Designing a nanobody against the ribosomal silencing factor RsfS

The chosen site on RsfS, a protein from Chloroflexota, posed a mixed chemical problem. Its strands and loops placed oily and aromatic side chains beside acidic ones, and covering such a surface means displacing water from nonpolar groups and charges alike.

Target sequence: MFIFVQNKEIILDTGKIARLIVDIAADKKAVDIVLLDIGKVTTLADYFVICEGNSDRQIKSIDEGIRKGLKEKDVKMLYHEGIAKSGWVLIDYGDIIVHIFSPEKREYYQLEALWRDATTLLKML

Starting nanobody sequence: QVQLQESGGGLVQPGGSLRLSCAASGSISSIYMMGWYRQPPGKQREWVATIFADGGPFYADSVKGRFAISRDNAKNTVYLQMNDLKPEDTAVYYCNARKGRTRSWGQGTQVTVSS

Predicted starting complex, target first:
């Protein structure tokens, strides 16, 4: 039992926010969605969400969907970098970093392999 | 936190080139990502380019093919080579680094592209 908030929908913990991002990415038809728990292996963030869009338009749709969905939940975006045409978008929520790649850039970067000691909480093909 | 200092700005004619430098107070080899932003007169700061620790650079559409970001870990410096400069590239250019969960910013360097 807590005191603090009258509406649970207004306050989300970091893990619930990361799962919301995954759900939005899936609704936007992102492929190879991976949720990594990296907080035990680095101070960089608590979670990475990594996914892939098969076209510039799909990458833009995933990006806009995530930003809109989190804004509606009062989750503040700290930084937004990249552009769909470059094959990479990063959304920085502080404790969560979201990467959206084209297939070519995802193969080049291989972010999951860099964090092989991290716990994979979710993987959607 | 890392301290960042930009240099290399100035006045240049359209079609000219400049190379910006961003010197860090410590090792950049452990910094996840570094990049450049710019703030044109009367506008909000906008993303320009990002480079990761492993050297995978990305660019804003407006500068792609004209600008090149690079890093020299031995000198703890990130560079922005700017070619074929246009009046719309006029801005204060800021270096940014994400070390851990914290973003550090330089003080900025003015680039003016004018006849």
């Amino acid at each position: 039992m807590f005191i603090f908030v009258q509406n649970k929908e207004i306050i989300l913990d970091t893990g619930k926010i990361a799962r919301l991002i995954v759900d939005i990415a899936a609704d936007k038809k992102a492929v190879d969605i991976v949720l990594l728990d990296i907080g035990k292996v680095t101070t960089l963030a608590d979670y990475f969400v990594i996914c892939e869009g098969n076209s510039d338009r799909q990458i833009k749709s995933i990006d806009e969907g995530i930003r809109k969905g989190l804004k509606e939940k009062d989750v503040k975006m700290l930084y937004h970098e990249g552009i769909a045409k470059s094959g990479w978008v990063l959304i920085d929520y502080g404790d969560i970093i979201v990467h959206i790649f084209s297939p070519e850039k995802r193969e080049y970067y291989q972010l999951e392999a860099l964090w092989r000691d991290a716990t994979t909480l979710l993987k959607m093909l | 936190q890392v301290q960042l200092q930009e240099s290399g700005g100035g006045l240049v004619q359209p079609g000219g080139s400049l190379r910006l430098s961003c010197a860090a107070s410590g090792s950049i080899s452990s910094i996840y990502m570094m990049g450049w932003y710019r703030q044109p007169p009367g506008k909000q700061r906008e993303w320009v380019a990002t480079i990761f620790a492993d050297g995978g650079p990305f660019y804003a559409d407006s500068v792609k093919g004209r600008f090149a970001i690079s890093r020299d870990n031995a000198k703890n410096t990130v560079y922005l080579q700017m070619n074929d400069l246009k009046p719309e590239d006029t801005a204060v250019y800021y270096c940014n680094a994400r070390k851990g969960r914290t973003r550090s910013w330089g003080q900025g360097t003015q680039v003016t592209v004018s006849s």

All structures were computed, and every effect came from comparing predicted interfaces, with nothing measured. Residues are numbered sequentially along each chain, without an antibody numbering scheme. Each step made substitutions in the nanobody and was compared with the reference, the best design up to that point.

Step 1 changed Asn96 to Ile, Arg101 to Ile and Arg103 to Asn in the CDR3 loop, and the calculation strongly disfavored it. Asn96 had only grazed the target's Glu81, but Arg101 had formed salt bridges with the target's Asp46 and Asp95, and Arg103 with its Glu81 and Asp92. The variant could not be placed reliably, plausibly because both positive charges were gone. The starting design remained the reference.

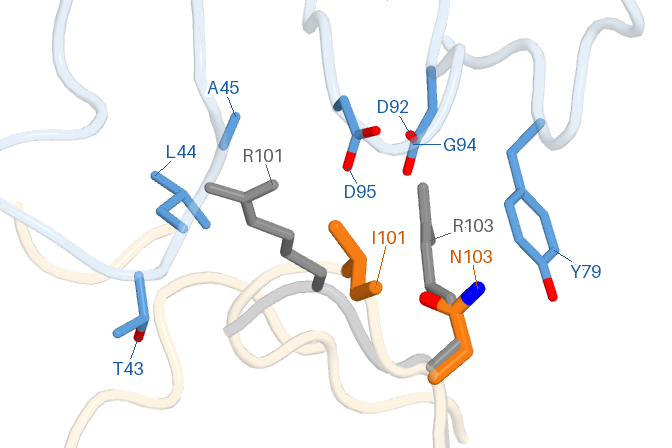
Arg101 to Ile and Arg103 to Asn, laid onto the earlier pose near target Tyr79, Asp92 and Asp95, with old side chains gray, new ones orange and target residues blue. Dashes in these pictures mark polar contacts in a single prediction; the description keeps to bonds found in a majority of the models.

Step 2 combined Asp54 to Asn and Phe58 to Met in CDR2 with Arg101 to Lys. By the model, this design was more likely to bind. Asp54 had lacked a steady partner, whereas Asn54 hydrogen-bonded to the backbone of target Tyr109. Met58 stayed against target Trp88 and traded Lys105 for Tyr109, while Lys101 kept the salt bridges. The pose also shifted, letting the binder's Thr50 hydrogen-bond to target Glu81. No single substitution could be credited, and all three entered the reference.

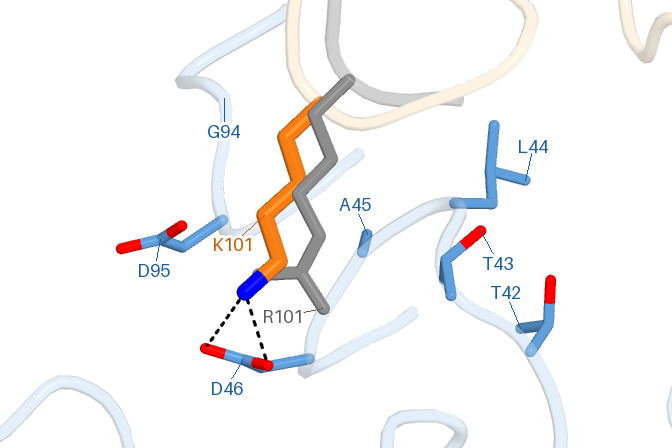
Arg101 to Lys beside target Ala45, Asp46 and Asp95.

Step 3, Tyr32 to Val with Tyr59 to Phe and Lys101 to His, was predicted to be very harmful and was dropped. In CDR1, Tyr32 had nestled among the target's Leu44, Phe48, Ile97, Leu114 and Trp115 and hydrogen-bonded to its His99, while Tyr59 had no steady contact. No trustworthy pose emerged. Valine's short reach and histidine's usual lack of charge were both possible causes.

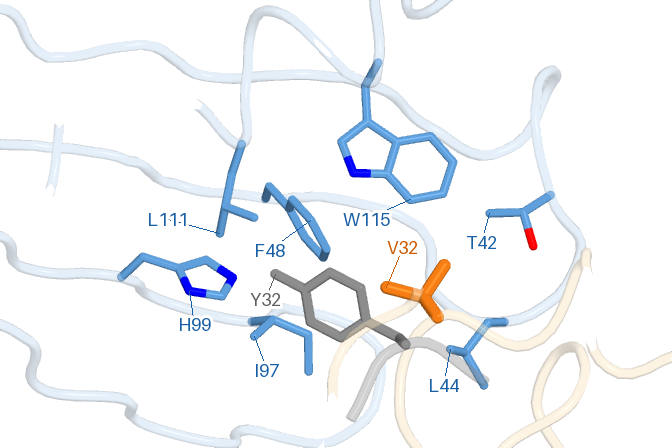
Tyr32 to Val among target Leu44, Phe48, His99 and Trp115.

In step 4, Met33 to Leu in CDR1 and Pro57 to Thr in CDR2 were together expected to help. The contacts did not explain why: Leu33 made less contact with target Leu90, and Thr57 only brushed target Trp88 and Tyr109, losing a backbone hydrogen bond to the latter. Both were carried forward.

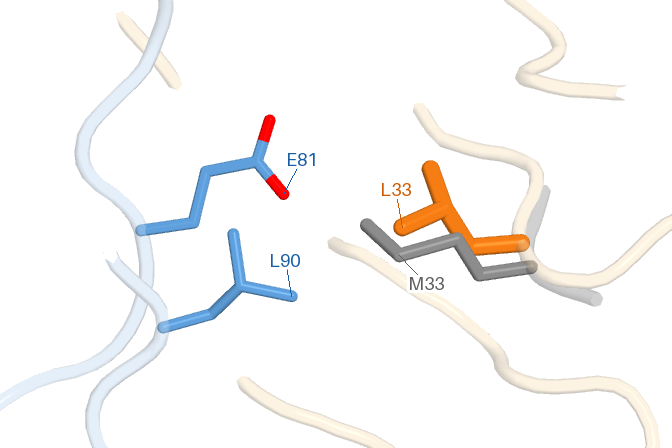
Met33 to Leu near target Glu81 and Leu90.

Step 5 changed Tyr59 to Leu, which was predicted to be harmless but no improvement. Either side chain merely skimmed target Ile83, suggesting that this CDR2 position contributed little. The reference kept tyrosine.

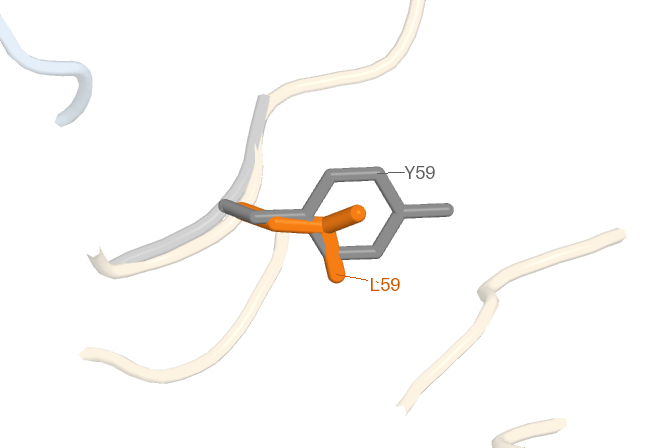
Tyr59 to Leu, with no target residue close enough to be drawn.

Step 6, Ala53 to Ile in CDR2, was favored by the calculation. Alanine had made no lasting contact, while isoleucine just reached target Leu114. A little more nonpolar cover may have helped, although so light a touch was thin evidence. Ile53 joined the reference.

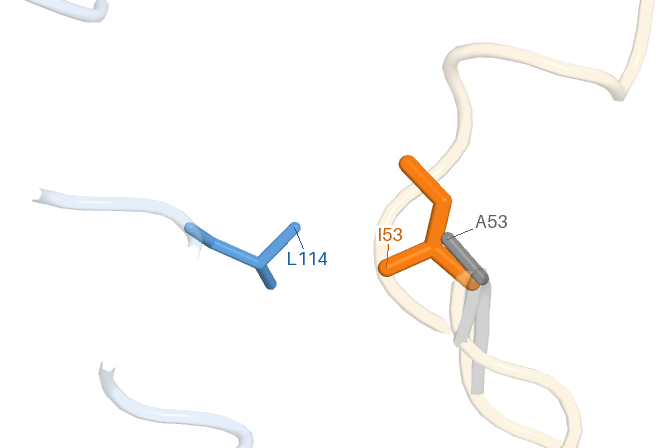
Ala53 to Ile beside target Leu114.

Step 7 returned Lys101 to Arg and left the design about as likely to bind, by the model. Arginine kept the salt bridges to target Asp46 and Asp95 and added hydrogen bonds to the backbone of Thr43 and Ala45. The shared positive charge apparently mattered more than these extras, and lysine stayed.

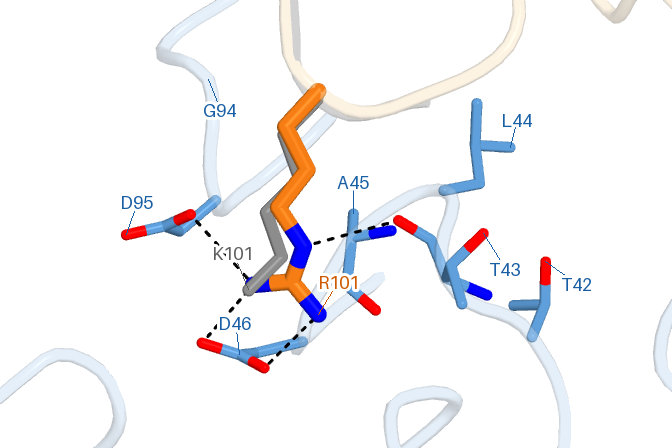
Lys101 to Arg near target Thr43, Ala45, Asp46 and Asp95.

Step 8 paired Arg98 to Ser with Arg103 to Lys, a CDR3 combination that was expected to hurt and was not kept. Arg98 had lain against target Leu44 and Ile97, hydrogen-bonded to the backbone of Leu44 and Gly94, and formed a salt bridge with Asp92. Serine retained only a faint touch on Leu44. Lys103 still paired with target Glu81 but not Asp92, so that carboxylate lost both partners, a likely cost.

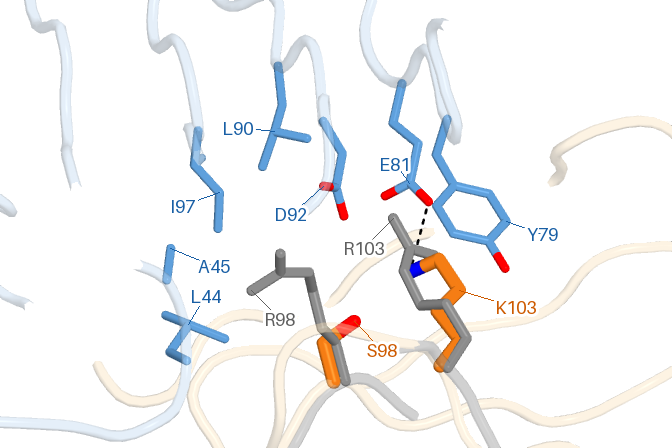
Arg98 to Ser and Arg103 to Lys near target Leu44, Glu81 and Asp92.

In step 9, Ile53 to Val was neither favored nor disfavored by the calculation. Valine rested more firmly on target Leu114, yet either branched side chain seemed adequate there. Isoleucine was retained.

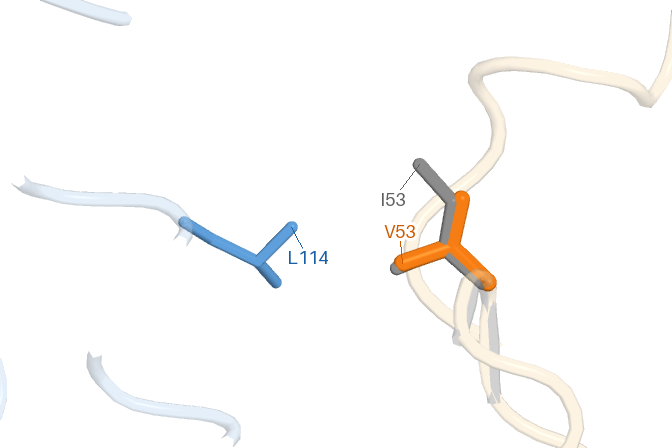
Ile53 to Val beside target Leu114.

Step 10 changed Tyr32 to Leu and made the design far less likely to bind, by the model. Leucine still met target Leu44 and Trp115, but lost Phe48, Ile97 and the hydrogen bond to His99. Being hydrophobic was evidently insufficient, and the pocket seemed to suit a long ring with a polar tip. The reference was unchanged.

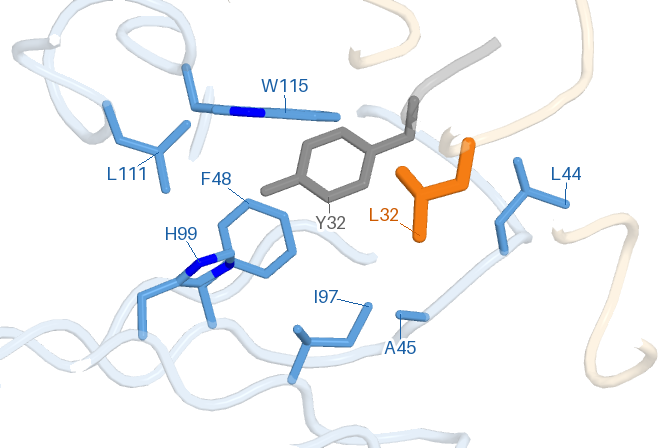
Tyr32 to Leu among target Leu44, Phe48, Ile97, His99 and Trp115.

Step 11 brought together Tyr32 to Glu and, in CDR3, Gly100 to Asn. The calculation heavily disfavored the pair, and it was discarded. Glu32 hydrogen-bonded to target Thr42 but lost Phe48, Ile97 and His99, as leucine had, and put a charge in oily surroundings. Asn100 made a backbone hydrogen bond with target Thr43, which glycine had only brushed, but this apparently could not compensate.

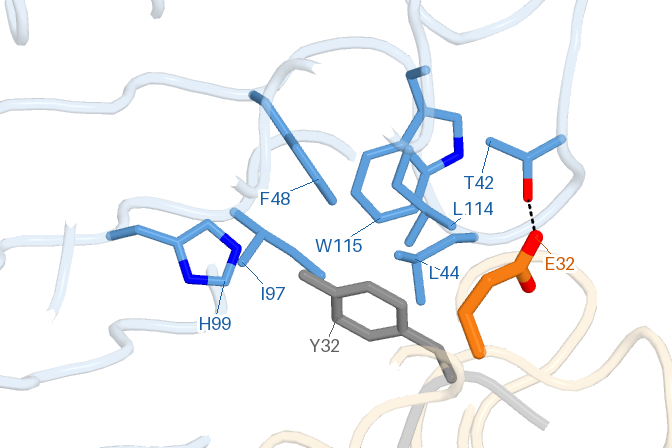
Tyr32 to Glu near target Thr42, Leu44, Phe48 and His99.

For step 12, Tyr32 to Phe, Arg98 to Met and Gly100 to Leu were jointly predicted to be harmful. Phe32 kept much of the nonpolar packing but had no hydroxyl for target His99. Met98 still lay on target Leu44 and Ile97, without arginine's hydrogen bonds or salt bridge. Leu100, like glycine, made only glancing contact. The result suggested that packing could not replace the polar links, and none of the three was kept.

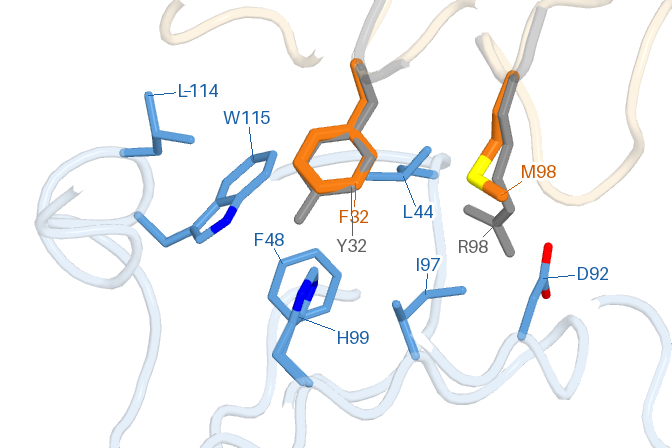
Tyr32 to Phe and Arg98 to Met near target Leu44, Asp92, Ile97 and His99.

Step 13 made Phe52 to Tyr and Gly56 to Ala in CDR2, along with Arg98 to Gly. The set was expected to hurt badly and was dropped. Tyr52 stayed on target Trp88 and Leu90 but left His99, while Ala56 drew closer to target Trp88 and Tyr109. Gly98 gave up nearly all of arginine's contacts, probably the larger loss, though the effects were not separated.

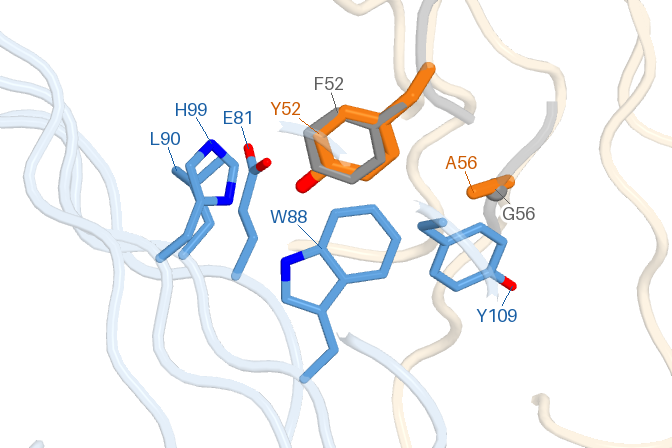
Phe52 to Tyr and Gly56 to Ala near target Trp88, Leu90, His99 and Tyr109.

In step 14, Phe52 to Asn with Tyr59 to Val gave a design less likely to bind, by the model. Phenylalanine had spanned target Trp88, Leu90 and His99, whereas the small, polar asparagine reached only Trp88. Val59 lost a marginal contact with target Ile83. Since position 59 had tolerated leucine, the missing ring at 52 was the likelier cause. The reference stood.

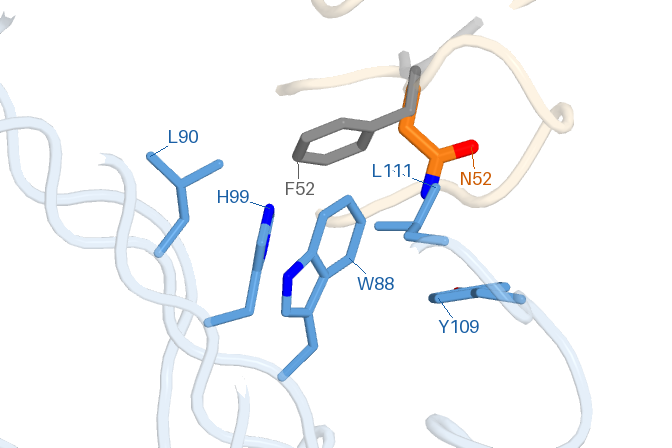
Phe52 to Asn near target Trp88, Leu90 and His99.

Step 15, Arg98 to Phe, was predicted to be severely harmful. The ring lay against target Leu44 and Ile97 but could neither pair with Asp92 nor hydrogen-bond to the backbone. The binder's Tyr32, Thr50 and Phe52 also lost contacts, hinting that the ring disturbed the wider fit. This lone substitution tied the penalty directly to position 98, and arginine stayed.

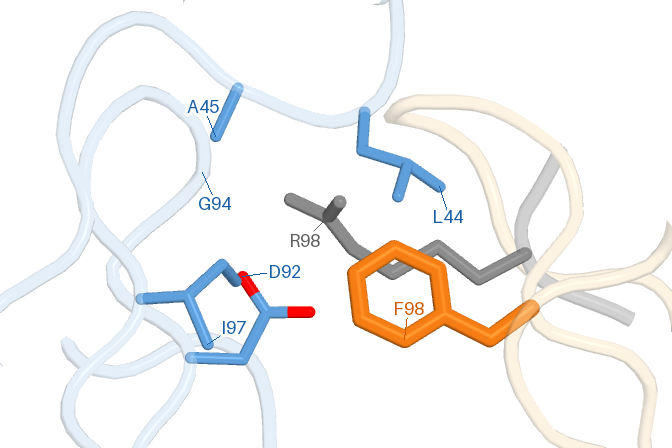
Arg98 to Phe near target Leu44, Asp92, Gly94 and Ile97.

Step 16 combined Thr57 to Ile with Gly100 to Asp, and was expected neither to help nor to hurt. Ile57 grazed target Trp88 and Tyr109 as threonine had, and Asp100 settled against target Thr43. Both positions appeared to be tolerant margins of the interface, and neither substitution was adopted.

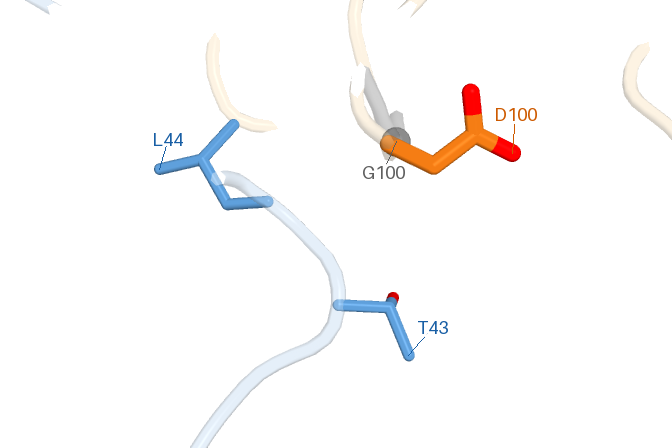
Gly100 to Asp beside target Thr43 and Leu44.

The best design overall was the reference from step 6, carrying Met33 to Leu, Ala53 to Ile, Asp54 to Asn, Pro57 to Thr, Phe58 to Met and Arg101 to Lys. Its interface was predicted with confidence, and by the model it was far more likely to bind than the start.

Final nanobody sequence: QVQLQESGGGLVQPGGSLRLSCAASGSISSIYLMGWYRQPPGKQREWVATIFINGGTMYADSVKGRFAISRDNAKNTVYLQMNDLKPEDTAVYYCNARKGKTRSWGQGTQVTVSS

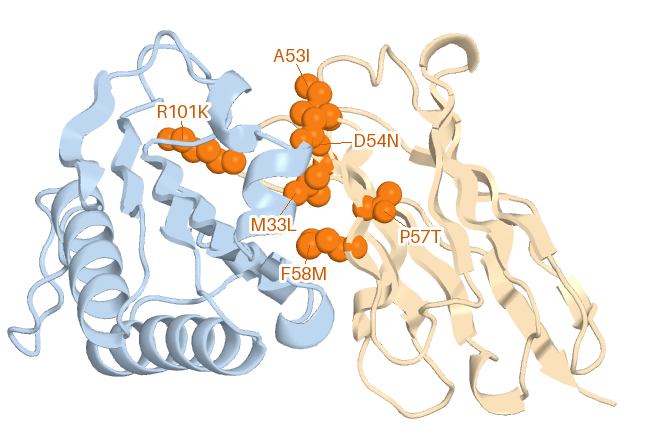
The final complex, with the target pale blue, the binder pale orange and the side chains that differ from the start as orange spheres.

For this target, the predictions favored a binder with Tyr32 filling the pocket of Leu44, Phe48, Ile97 and Trp115 and bonding to His99, and with Arg98 joining nonpolar packing to polar links with Asp92 and the nearby backbone. Single substitutions supported both. Combined substitutions pointed, less firmly, to Phe52 over target Trp88 and Leu90, Arg103 between target Glu81 and Asp92, and a positive charge at 101 facing target Asp46 and Asp95, where lysine and arginine served equally.

At the margins, the calculation favored isoleucine or valine at binder position 53, accepted Asn54 and Met58 as part of a favorable set, and tolerated some variation at 57, 59 and 100. It argued against giving up the rings at 32 and 52 or removing the positive charges from CDR3, even when the replacement still touched the target.